Side-chain replacements in a minibinder against a glutaredoxin domain-containing protein

The target is a glutaredoxin domain-containing protein from the 50 kb inversion clade.

Target sequence: MRKHDSPPPPPTAPAADGNPGSSAAVPEPAASVLKLVSDTAVIIIAKRGCCMCPVVQKLLQGQGVNPPLYEFDDEHEAMVAAAVSGTVVGGGAKVVEFPAVFVGGKYFGGLERVMAAHISGELVPALKQAGALWL

Starting binder sequence: SNKFKKIIIKMFKKLIKKYKRLHKKIKKLESSDDGDDDEDAVIKLKKKFDRNKRKILRLFKIVDRLN

All structures and binding effects described here are predicted by computation, not measured in a laboratory.

The first variant, F60I in the binder's third helix, is expected to enhance affinity. Phenylalanine and isoleucine both lie against the target's L59 and M115, so the smaller, branched side chain may simply fit this hydrophobic patch more comfortably. Nearby, binder V63 now reaches target M115 and binder N67 adds a hydrogen bond to target H118, although the binder's own L59 loses contact with M115. This variant becomes the running best.

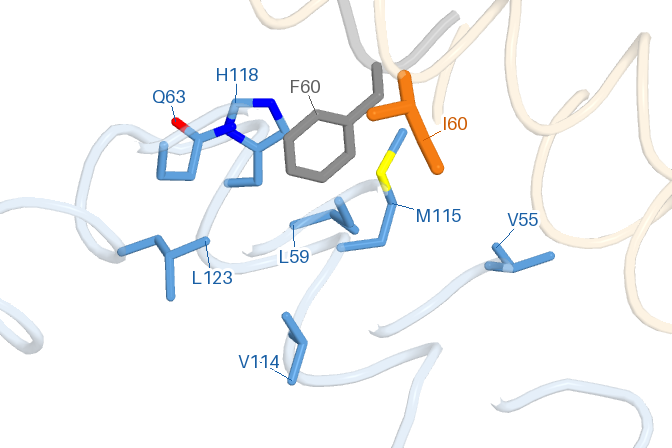
F60I with target L59, M115 and H118 among its neighbours; in the close-ups the old side chain is gray, the new one orange and target residues blue. These views use one predicted model apiece and draw its polar contacts as dashes; some don't hold up in repeat predictions, and the text doesn't count them.

With I8M+D64F, affinity is expected to fall sharply. In the binder's first helix, I8 rests on target I119, which methionine only grazes. In the third, D64 hydrogen-bonds to target Q63 and H118; phenylalanine touches target L59, G62 and H118 but cannot make those bonds. Either loss could be responsible, and neither replacement is kept.

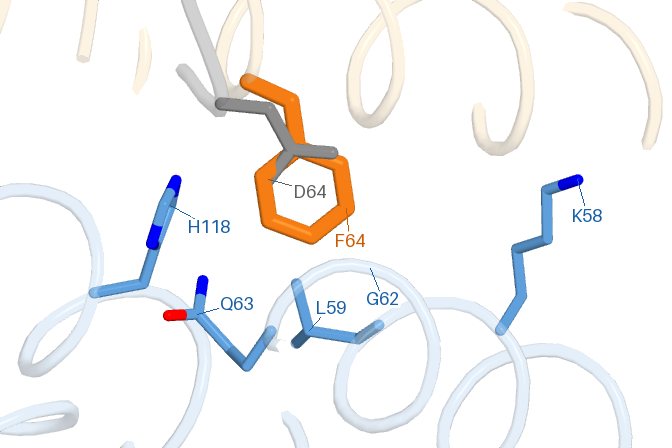
D64F beside target L59, G62, Q63 and H118.

K53R+I60V should leave affinity about the same. Binder K53 hardly reaches the target, whereas arginine hydrogen-bonds to the backbone of target C51 and touches V55. Valine preserves the contacts of I60 with target L59 and M115. However, binder Y19 and H23 stop packing against C51, so gains and losses may cancel. The running best stands.

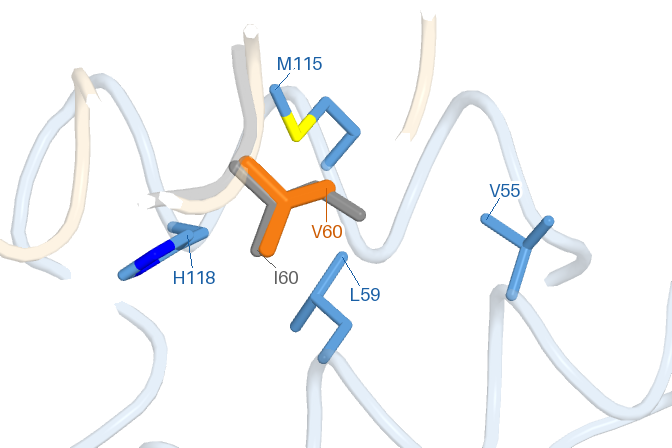
I60V next to target L59 and M115.

Little change in affinity is predicted for K5V+I56M. Valine at binder position 5 meets target I119 just as lysine does, suggesting that this contact needs no charge. At position 56, methionine extends to target M52 and V55, where isoleucine only brushes V55. The added contact brings the pair no net benefit, and it is set aside.

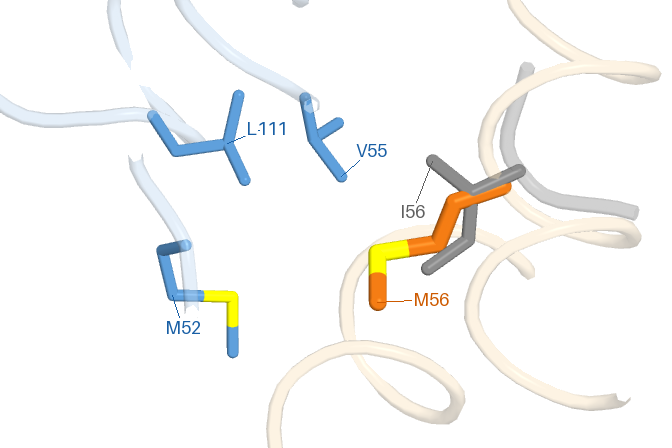
I56M with target M52, V55 and L111.

Y19Q, in the first helix, is expected to enhance affinity. The binder's tyrosine touches target C51 and M52 and hydrogen-bonds to the C51 backbone, while glutamine retains only the M52 contact. The contacts do not explain the gain, though a flexible polar side chain may be easier to accommodate here than a rigid ring. Y19Q joins F60I in the running best.

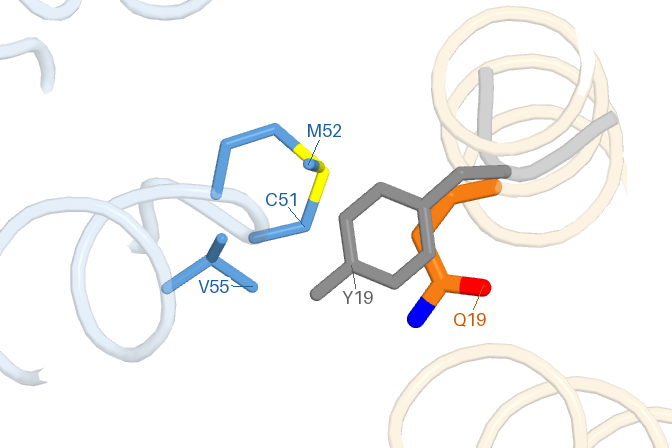
Y19Q near target C51, M52 and V55.

A large reduction in affinity is expected from F12L. Binder F12, in the first helix, spans target L111 and M115, but leucine reaches only M115. Binder K5 and L57 pick up contacts elsewhere without rescuing the variant. Hydrophobic character alone seems insufficient here, and the breadth of the ring probably matters. F12 stays.

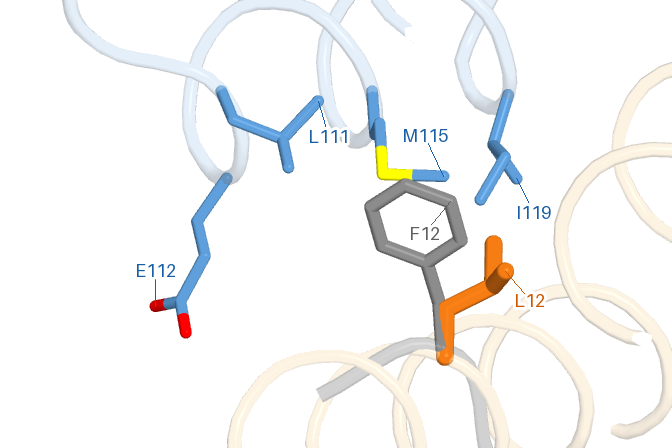
F12L among target L111, E112, M115 and I119.

K13N+L59R is expected to reduce affinity. Asparagine at binder position 13 still touches target E112, and binder position 59 has only marginal contact with target M115 as either leucine or arginine. These contacts offer little explanation. Asparagine is a poor helix former, and losing the leucine could loosen the binder's own packing, but the two effects cannot be separated. The pair is dropped.

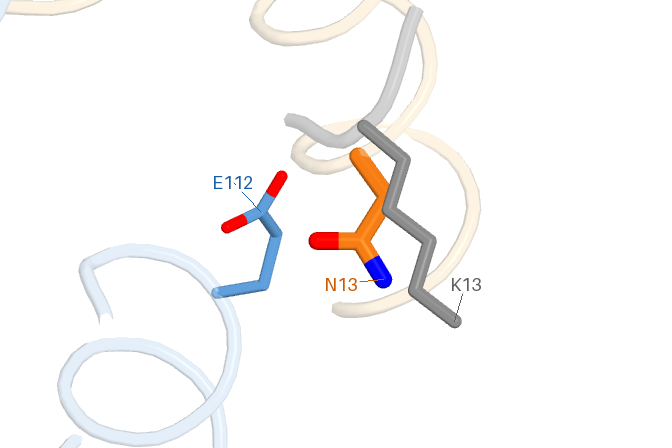
K13N opposite target E112.

For F12Y, the prediction is a steep reduction in affinity. The binder's tyrosine contacts target M115 and I119 and, like leucine, loses L111. Binder V63 also leaves M115, and N67 gives up one hydrogen bond to target H118. The added hydroxyl plausibly shifts the ring within its nonpolar surroundings. Phenylalanine is retained.

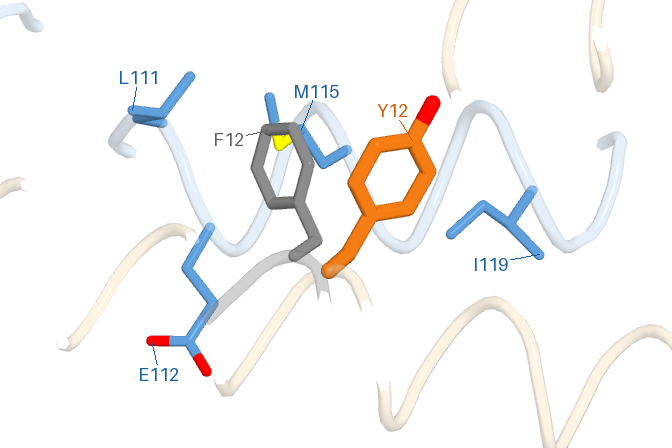
F12Y with target L111, E112, M115 and I119.

N67Q, at the binder's C-terminus, makes no appreciable difference to predicted affinity. Asparagine hydrogen-bonds to both the backbone and the side chain of target H118. The longer glutamine keeps only the backbone bond, which suggests that the other is dispensable. The running best is unchanged.

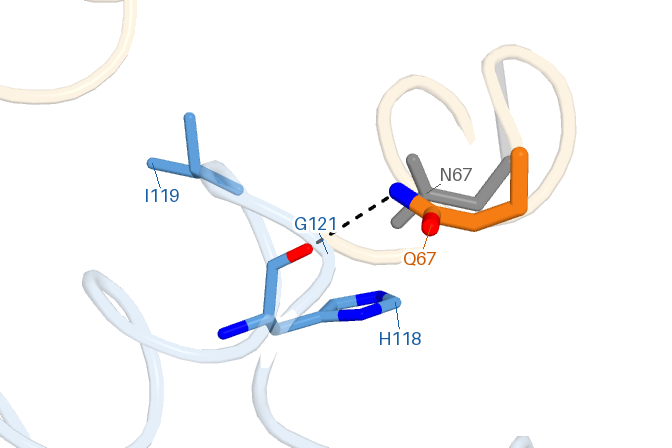
N67Q beside target H118, I119 and G121.

F49P is expected to reduce affinity greatly. Binder F49 touches target C51, whereas proline makes no lasting contact with the target, and binder I16 loses target M52 as well. Position 49 lies in the third helix, where proline cannot donate a backbone hydrogen bond, so a distorted helix may matter more than the missing ring. The replacement is discarded.

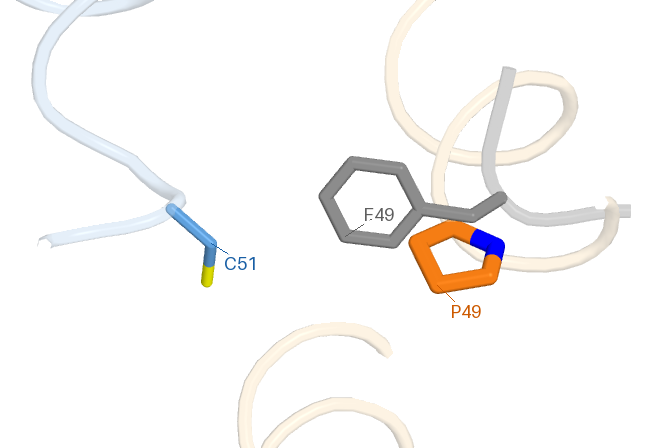
F49P and target C51.

Affinity is also expected to decline with K5M+I16Y. Methionine maintains binder position 5's contact with target I119. Tyrosine keeps the contacts of binder I16 with target M52 and L111 and adds E112. Elsewhere, some contacts form while binder I56 loses target V55 and binder V63 loses target M115. The bulky ring may disturb how the helices sit, though K5M could contribute. Neither is adopted.

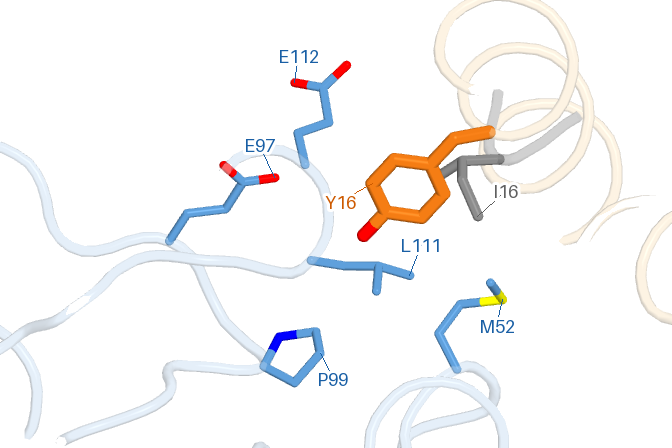
I16Y with target M52, L111 and E112 among the surrounding residues.

N67E is expected to reduce affinity. Both hydrogen bonds from binder N67 to target H118 disappear, and glutamate finds no stable partner. Glutamine, which is nearly the same size, is tolerated here, so the likely difference is chemical: an amide can donate a hydrogen bond to a backbone carbonyl, while a charged carboxylate cannot. N67 remains.

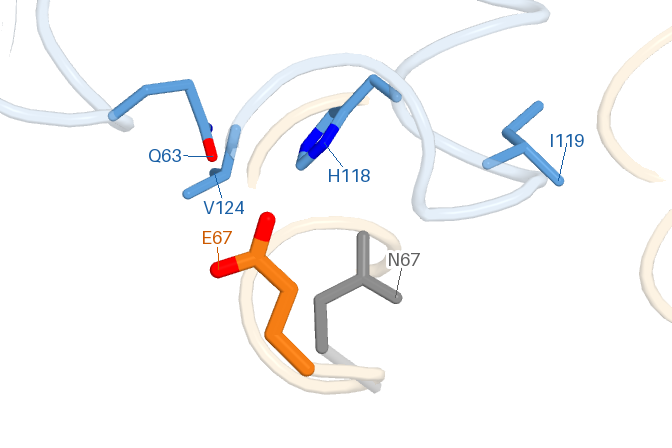
N67E near target Q63, H118 and I119.

K13L+I16G is predicted to hold affinity roughly level. Leucine at binder position 13 still meets target E112. Glycine at 16 gives up target L111 and scarcely reaches M52, but binder I56 now contacts M52 and binder H23 hydrogen-bonds to the backbone of target G49. Such adjustments may compensate for the missing side chain, so I16 does not appear essential. The running best stays.

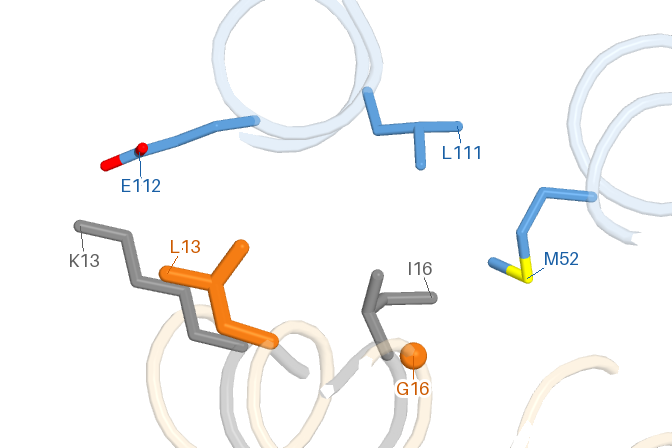
I16G and K13L with target M52, L111 and E112.

I9M+K53F is expected to enhance affinity. In the first helix, binder I9 touches only target I119, while the longer methionine also reaches E112 and M115. In the third, K53 has no consistent contact, while phenylalanine settles against target P54 and V55. Binder F12 and I16 gain V55 too, although F49 leaves target C51 and V63 leaves target M115. Broader nonpolar coverage probably accounts for the gain, but neither replacement can be credited alone. Both enter the running best.

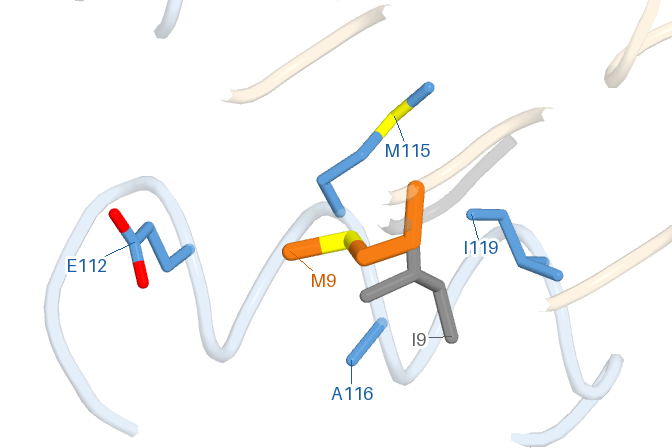
I9M alongside target E112, M115, A116 and I119.

I56A+L57F, two neighbouring replacements in the third helix, is expected to reduce affinity. Alanine is too short to maintain binder I56's close contact with target V55. Phenylalanine at 57 keeps target K58 and adds V55, but binder I8 loses target I119, and I16 loses target M52 and V55. Moving bulk from one position to the next may unsettle the first helix. The pair is not carried forward.

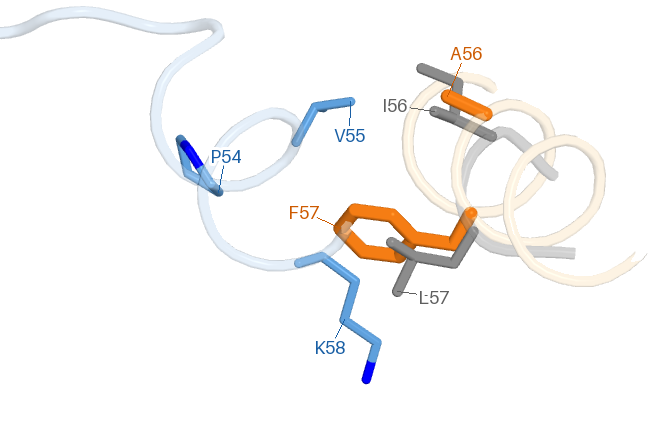
L57F and I56A against target P54, V55 and K58.

No real change in affinity is expected from K28R. Neither lysine nor arginine at this position in the binder's first helix engages the target, and the positive charge is conserved. The running best keeps K28.

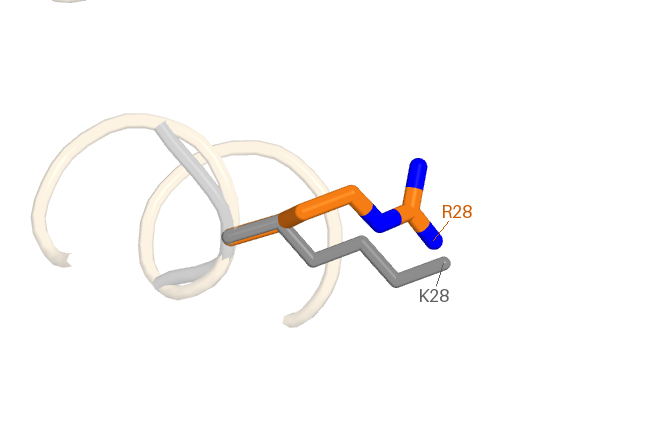
K28R, with no target residue close enough to be drawn.

K13R leaves predicted affinity essentially where it is. Both binder side chains touch target E112, and arginine adds a salt bridge to it. Pairing charges requires both to shed some water, which may offset the attraction. The replacement is not kept.

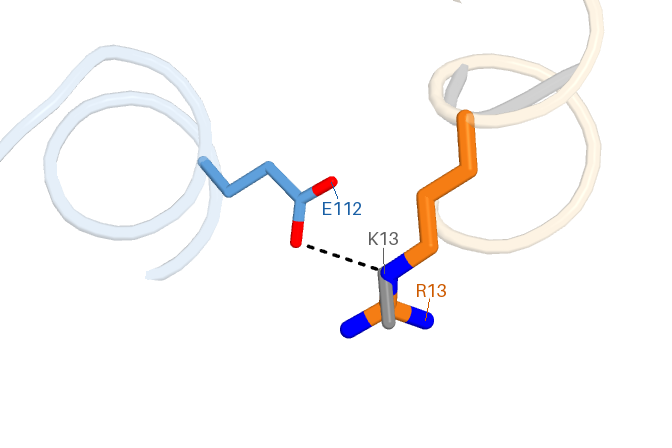
K13R facing target E112.

The best design overall is I9M+Y19Q+K53F+F60I. It is expected to have much higher affinity than the starting binder, and its interface is predicted with confidence.

Final binder sequence: SNKFKKIIMKMFKKLIKKQKRLHKKIKKLESSDDGDDDEDAVIKLKKKFDRNFRKILRLIKIVDRLN

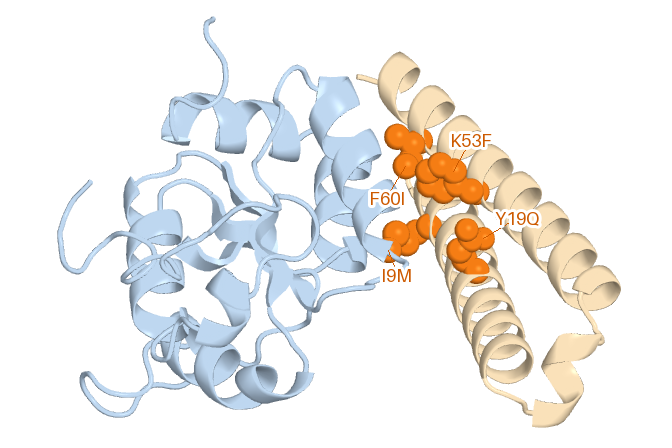
The final complex, with the target in pale blue, the binder in pale orange and the side chains that differ from the start as orange spheres.

Against this target, the predictions favor nonpolar side chains from the binder's first and third helices covering target M52, P54, V55, L59, L111, M115 and I119. Binder position 12 wants phenylalanine, as both leucine and tyrosine lose target L111 and fare far worse. Position 60 prefers a branched aliphatic side chain to phenylalanine, and position 19 prefers glutamine to tyrosine. Methionine at 9 and phenylalanine at 53 are favored as a pair. Binder I8, I56 and L57 are worth retaining, although the evidence comes only from paired replacements.

Around target Q63 and H118, the predictions favor hydrogen-bonding partners: an amide at binder position 67 and, less certainly, aspartate at 64. Things to avoid are glutamate at 67, proline at 49 in the third helix and possibly a bulky ring at 16 or 57. An extra contact or salt bridge does not by itself raise predicted affinity, so each replacement is best judged together with the contacts it displaces.